Biochemist: The target is a class I SAM-dependent methyltransferase from Micrococcus.

Its sequence is: MPATPTSSSDWASYNAARAGTSAVRPLTDRALTALRATHQNLAGLRAVELGSGAGMETRRLLQEGLSVHTIDVDSSVEKHMNELTSLGILEHRTGLIEEWDPLPHADLIVANASLPFIPRARFTSVWERIKHALLPDGILAVDLFGSDDTWASDLGTYLTGKVKSLEVV

The starting minibinder is: SDDREFTLDFSNGIRFSPIPIDGEVIFEIEFEDGTIILLEIDEEDFEDFDDDDDDDDDDLLSAFAFAIRVLYLLFGIELKLR

Predicted structure:
């Protein structure tokens, strides 16, 4: 699996490597399983994908019949997203997740390899928008990296100290 | 794959289920209002500092503590085991 990028210039290389694969992340498979447990039919449900990359997960969501709204900072993926519009309802934007306000209401919000790169000062407001956008019985699926990104590294170091002092009440 | 699921019930009705899958852990966190959060954490991030120890309980505890802290930071929810 390619190393997770640490800068915006590395995202184009990461997305190119991902474009050669056909497998979706296990997080997406699990999210769809959870969505099926609460909805009889996925067709017509609404999904928001924060950080679409080359659209491997986007393709799967469209194939399941979801309407998908996506965002990615990397403009080089726009050609992949344009090709995916033949599979269903897809609205893609190139931009920063932290600048997308308001988020569309959705039954499913998926964030693969994306939230850890949001500036730490902006994270709380982004999180509040996510909570507000999530419809009842909604599924939120997020990927938080460990030591390889800005705020996940800080969080991981903090939690390691807290694990040693964790108490069962 | 070897799915070892267990569920922790917290005093606020939140259910927490870690599911290890191929070098990753997916936490399924179910709230009383029907909302489900699926949180993916790479197991490699928990093992980088303690790779000479075969104690699986330490790795799972680290992942669990990380997920609890994320819930606190993201939802303002303080989780305590009963």
């Amino acid at each position: 699996m390619p190393a997770t990028p640490t800068s915006s210039s590395d995202w184009a290389s990461y997305n190119a490597a991902r474009a050669g694969t056909s497998a979706v992340r296990p997080l997406t498979d699990r999210a769809l399983t959870a969505l099926r447990a609460t909805h009889q039919n996925l067709a017509g449900l609404r999904a928001v994908e924060l950080g679409s990359g080359a659209g491997m997960e986007t393709r799967r969501l469209l194939q399941e019949g979801l309407s998908v709204h996506t965002i990615d900072v990397d403009s080089s993926v726009e050609k992949h997203m344009n090709e995916l519009t033949s599979l269903g309802i897809l609205e893609h934007r190139t931009g920063l997740i932290e600048e997308w306000d308001p988020l569309p209401h959705a039954d499913l919000i998926v964030a693969n390899a994306s939230l850890p790169f949001i500036p730490r000062a902006r994270f709380t407001s982004v999180w509040e928008r996510i909570k507000h956008a999530l419809l009842p019985d909604g599924i939120l699926a997020v990927d938080l990296f460990g030591s390889d990104d800005t705020w996940a590294s800080d969080l991981g170091t903090y939690l390691t100290g807290k694990v040693k002092s964790l108490e069962v009440v | 794959s070897d799915d070892r699921e267990f569920t922790l019930d917290f005093s606020n009705g939140i259910r927490f289920s870690p599911i290890p899958i191929d070098g990753e852990v997916i936490f399924e966190i179910e709230f009383e209002d029907g909302t489900i959060i699926l949180l993916e954490i790479d197991e490699e991030d928990f093992e980088d500092f303690d790779d000479d120890d075969d104690d699986d309980d330490d790795d799972l505890l680290s992942a669990f503590a990380f997920a609890i802290r994320v819930l606190y930071l993201l939802f303002g929810i303080e989780l305590k085991l009963r």

Structural biologist: Every structure and binding effect discussed here is computed rather than measured.

Biochemist: The first step makes E24R, T35S, I36A and I37K in the binder's third and fourth strands. By your best estimate, does that strengthen, weaken or preserve binding?

Structural biologist: The starting design has no reliable placement on the target, so the old contacts are unknown. Binding weakens, by this estimate. The variant cannot be placed either, leaving the loss unexplained. The start remains the parent, the design we build on.

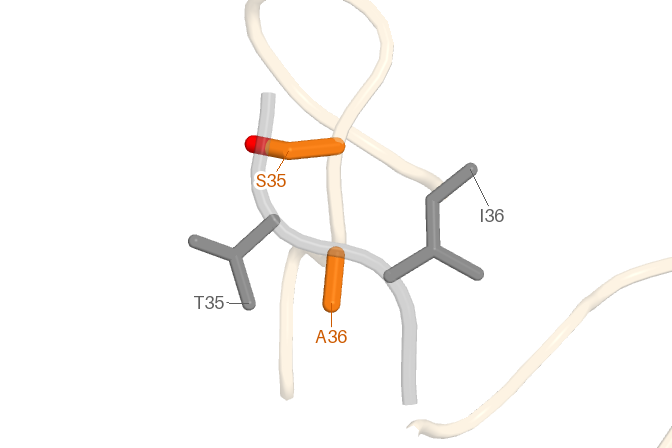
Binder substitutions I36A and T35S, with the old binder overlaid on the new pose, old side chains gray and new ones orange; target residues, blue in these close-ups, are too distant to appear. Only one of the repeated predictions is pictured each time, with dashes for its possible hydrogen bonds; the text goes by what most predictions agree on, which may be fewer bonds.

Biochemist: Is predicted binding lower or higher after L38F and E40R in the fourth strand, F75H in the helix and R82K at the tail?

Structural biologist: Neither; essentially the same. There is still no trustworthy pose to interpret, and the parent stays.

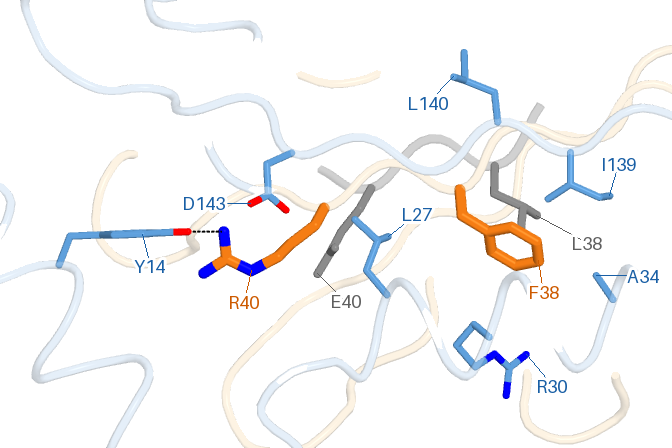
Binder substitutions L38F and E40R, with target residues including L27, R30, I139 and D143.

Biochemist: Is a variant with L39V in that strand, plus R69V and L74V in the helix, expected to keep, gain or lose binding?

Structural biologist: Likely to keep the parent's level. Its placement remains uncertain, and these substitutions are dropped.

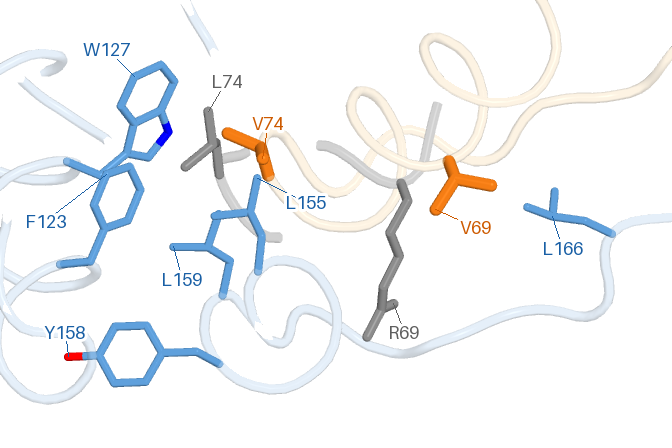
Binder substitutions L74V and R69V, with target residues including F123, W127, Y158 and L159.

Biochemist: Would E40Q in the fourth strand, D45Q in the following loop and R69E in the helix make binding weaker or stronger?

Structural biologist: Stronger, most likely, and a credible pose emerges. Binder Q40 forms backbone hydrogen bonds with target V142 and L144 and lies against target D143. Binder Q45 grazes target F145 and A152, while binder E69 brushes target Y158 and L159. Removing a negative charge beside the target's aspartate may help the strands pair, though no substitution is tested alone. This becomes the parent.

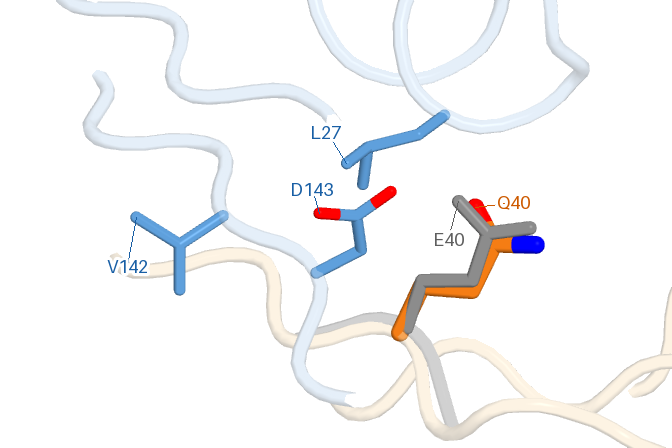
Binder substitution E40Q, with target L27, V142 and D143.

Biochemist: Next come D3F, I26F and L74K. Binder D3, in a loop, has no steady partner; third-strand I26 meets target P26, L27 and R30; and the helix's L74 meets target F123 and W127. Does this compromise binding?

Structural biologist: Yes, the prediction is that it does, and the pose becomes unreliable. A bulkier ring might crowd the target's helix, or lysine might fit poorly among aromatic residues. We keep the parent.

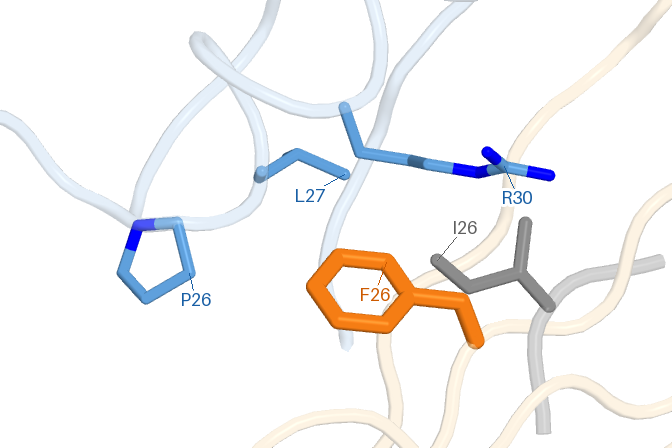
Binder substitution I26F, with target P26, L27 and R30.

Biochemist: What is your estimate for G34Y, A65K and L74Y? Binder G34, in the fourth strand, skims target D137 and G138. In the binder's helix, A65 grazes target L159, and L74 has those same aromatic neighbours.

Structural biologist: Binding is preserved, by this estimate, in a shifted pose. Binder Y34 meets target K131 and L134, binder K65 brushes target T160, and binder Y74 rests on target F123 and L144. Binder T35 takes over from I36 in bonding to the backbone of target G138. Gains and losses may cancel, and the parent stays.

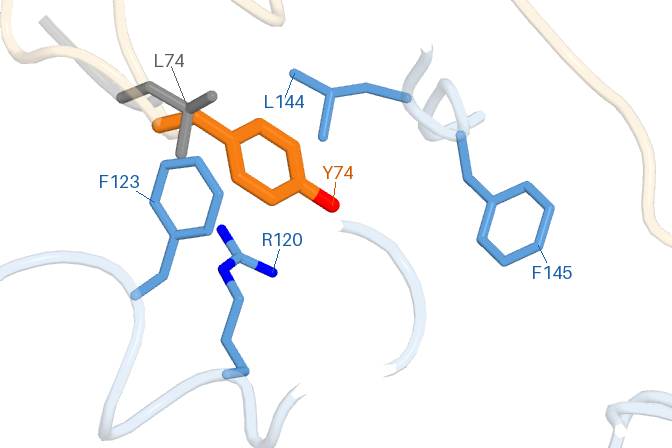
Binder substitution L74Y, with the old binder overlaid on the new pose beside target R120, F123, L144 and F145.

Biochemist: Is binding lower or higher after D33V, G34R, L81H and R82Q? The first two positions lightly contact target D137, while the tail pair has no consistent partner.

Structural biologist: Lower, as predicted here, with no dependable pose. Aspartate and glycine often favor tight turns, so replacing them could disturb the entry to the binder's fourth strand. Nothing carries forward.

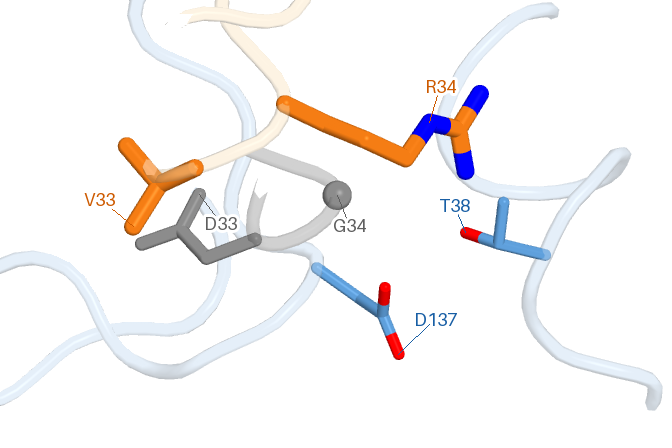
Binder substitutions G34R and D33V, overlaid on the earlier pose beside target T38 and D137.

Biochemist: G23N and E47P fall in loops, and S62F and L73V in the helix. None of the old residues steadily contacts the target. Should this variant keep, gain or lose binding?

Structural biologist: Likely to gain it. The pose shifts, putting binder P47 against target T160 and K164, binder F62 against target T160 and V163, and binder V73 against target L159. Binder N23 has no regular partner. Extra nonpolar contact along this target helix plausibly helps, and all four substitutions enter the parent.

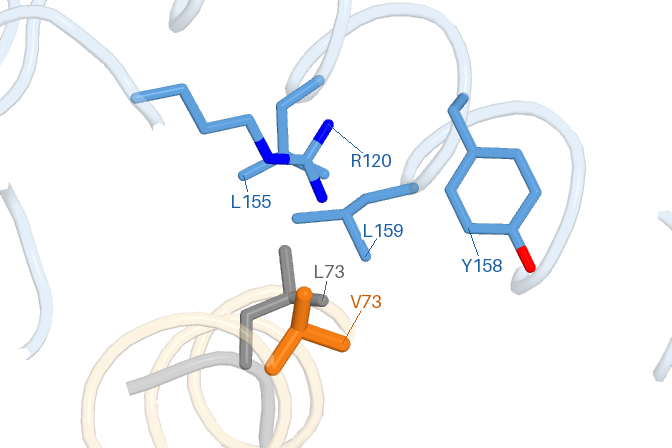
Binder substitution L73V, with target R120, L155, Y158 and L159.

Biochemist: Now E28F, I37M and L39V, all in strands. Binder E28 forms a salt bridge with target R30, binder I37 touches target W127 and L140, and binder L39 touches target L144. Weaker than the parent, or stronger?

Structural biologist: Weaker, most likely, and no longer reliably placed. Losing the salt bridge could matter, as could reshaping the strand's hydrophobic face. The parent stands.

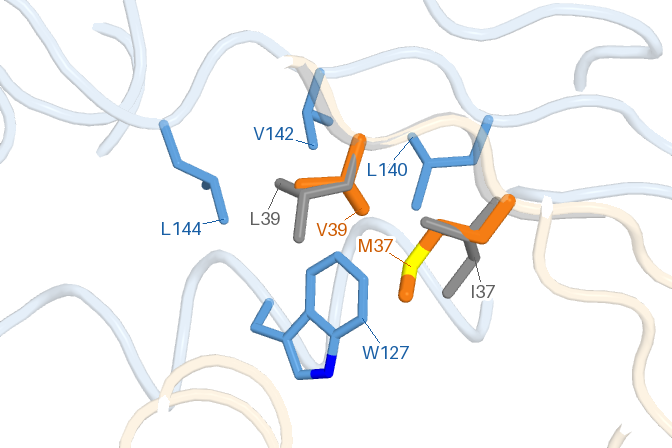
Binder substitutions I37M and L39V, with target W127, L140, V142 and L144.

Biochemist: Do the helix substitutions F62L, V73I and F75I compromise binding? Binder F62 and V73 have the contacts you described, and F75 lies against target F123 and W127, with a backbone hydrogen bond to the latter.

Structural biologist: Yes, they compromise predicted binding. In the altered pose, binder L62 has no steady contact, binder I73 still meets target L159, and binder I75 moves to target L166. The phenylalanines may help seat the helix, so far as a combined change can tell us. The parent is retained.

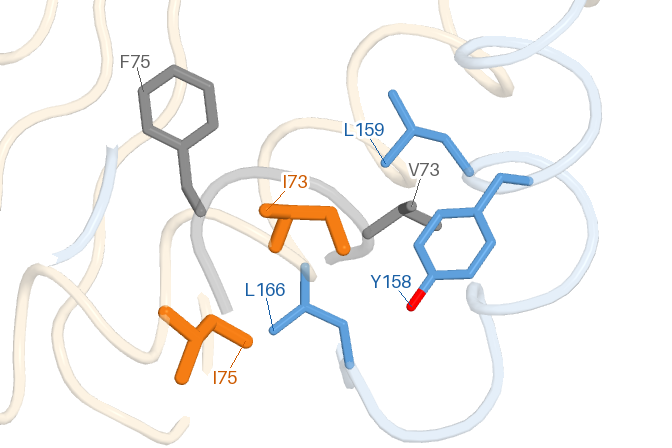
Binder substitutions V73I and F75I, with the old binder overlaid on the new pose beside target Y158, L159 and L166.

Biochemist: Do I37V, D52P and D55I strengthen, weaken or preserve binding? Binder I37 contacts target W127 and L140, while the two loop aspartates have no stable partners.

Structural biologist: They strengthen it greatly, by this estimate. Binder V37 keeps only target L140, and the new loop residues remain unengaged. The pose adjusts, and binder D42 gains a backbone hydrogen bond with target L144 and contact with target F145, despite approaching the like-charged target D143. The smaller valine may let the strands settle together, or the less acidic loop may help indirectly. This is the new parent.

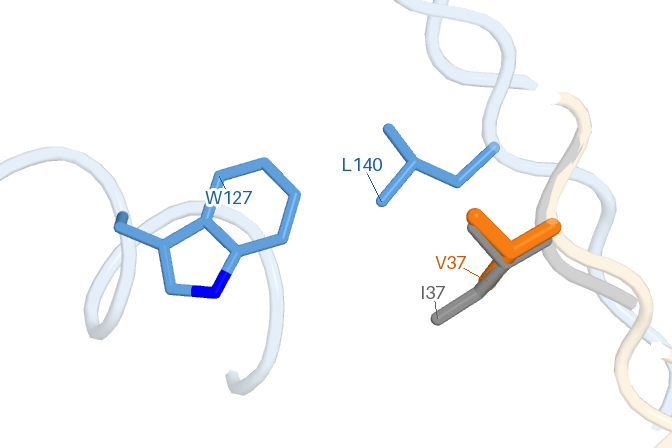
Binder substitution I37V, with target W127 and L140.

Biochemist: Is binding lower or higher after E44A, L61R and V70R? The binder's loop residue E44 touches target G146 and hydrogen-bonds to the backbone of target S147. In the binder's helix, L61 has no steady contact and V70 meets target L159.

Structural biologist: Much lower, the prediction says. The binder shifts: its A44 disengages, its R61 grazes target V168, and its R70 meets target L144. The lost hydrogen bond and a charge on a hydrophobic surface are both plausible causes. We keep the parent.

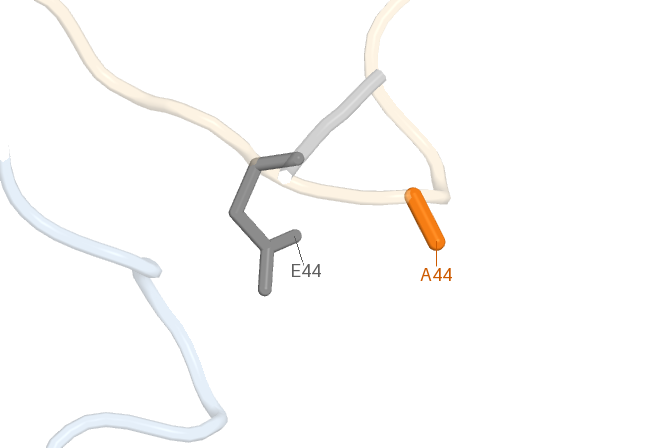
Binder substitution E44A, with the old binder overlaid on the new pose and no target residue near enough to draw.

Biochemist: What should I expect from I36L, D42E and V73S? Binder I36 pairs with the backbone of target G138 and L140 and touches target I139. Binder D42 pairs with target L144 and G146 and touches target D143 and F145. Binder V73 now rests on target L155.

Structural biologist: Likely a large loss of binding. Both strand positions keep their backbone bonds, but the pose moves. Binder E42 loses its packing while staying near target D143's charge, and binder S73 only brushes target R120. Backbone pairing alone seems insufficient. The parent is unchanged.

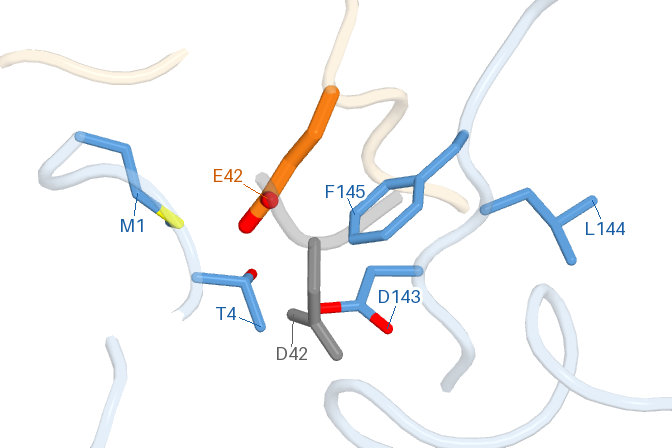
Binder substitution D42E, with the old binder overlaid on the new pose beside target residues including D143, L144 and F145.

Biochemist: Consider L38E, L39F and F75H. Binder L38 nestles against target R30, A31 and A141 and pairs with the backbone of target L140 and V142. Binder L39 meets target L144, and binder F75 meets target W127 and K131. Weaker or stronger?

Structural biologist: Far weaker, most likely, with no convincing pose. Burying glutamate may cost more than target R30 can repay, although either other substitution could contribute. None is kept.

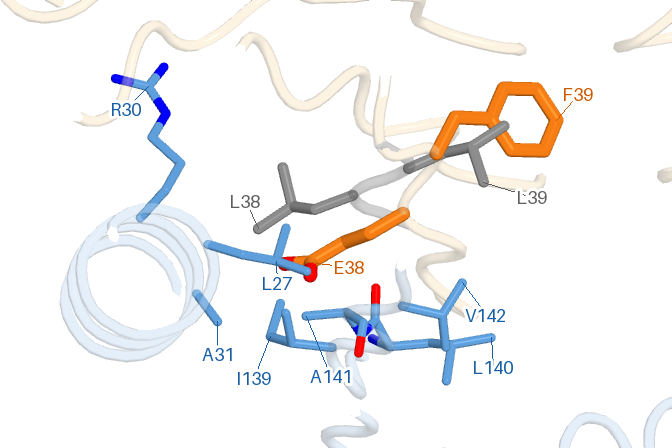
Binder substitutions L38E and L39F, overlaid on the earlier pose beside target residues including R30, A31, A141 and V142.

Biochemist: Do I19W, L38I, F62K and L74F compromise binding? Binder I19, in the second strand, touches target R30, binder L38 sits as before, and binder F62 meets target V163. Binder L74 contacts target W127, L144 and W151, and its backbone hydrogen-bonds to target W127 and K131.

Structural biologist: Yes, severely, according to the prediction. The pose shifts, with binder W19 still on target R30 and binder I38 adding target L27. However, binder K62 has no steady partner, and binder F74 keeps target W127 and gains F123 but loses the rest. Poorer helix anchoring is a possible explanation. The parent stays.

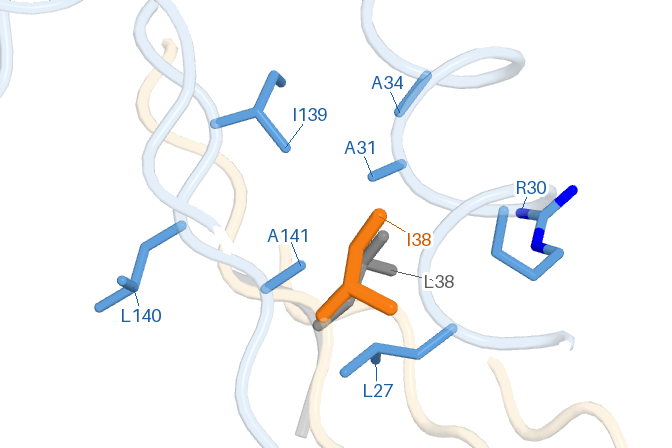
Binder substitution L38I, with target residues including L27, R30, A31 and A141.

Biochemist: Which design comes out best overall?

Structural biologist: The one from step eleven, predicted to bind far better than the start, with a confidently modelled interface. It carries G23N, I37V, E40Q, D45Q, E47P, D52P, D55I, S62F, R69E and L73V.

Its sequence is: SDDREFTLDFSNGIRFSPIPIDNEVIFEIEFEDGTIVLLQIDEEQFPDFDDPDDIDDDDLLFAFAFAIEVLYVLFGIELKLR

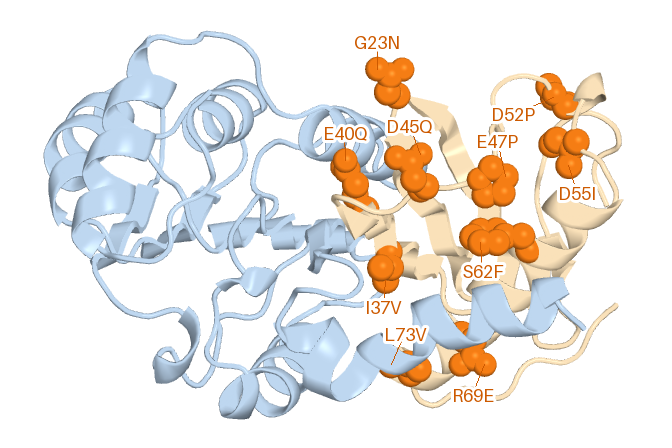
The whole final complex, with the target pale blue, the binder pale orange and side chains that differ from the start as orange spheres.

Biochemist: So what does this target want from a binder?

Structural biologist: The predictions favor a strand, binder positions 36 to 42, paired with the target's backbone from G138 to G146. On the binder, that means aliphatic residues at 36 to 39 and 41, including a compact valine at 37, with neutral glutamine at 40 and short aspartate at 42. Flanking glutamates add polar contacts: binder E28 with target R30, and binder E44 with the backbone of target S147.

They also favor a hydrophobic helix face. Binder F62, F66, V70 and V73 cover target L155, L159 and V163, while binder L74 and F75 sit by target W127.

They argue against charge at binder positions 38, 62, 70 or 74, and against giving up the rings at 62 and 75, the valine at 73 or the flanking glutamates. Bulk is sometimes tolerated, as with tyrosine at 74. Because every step combines substitutions, each single-position preference remains an inference.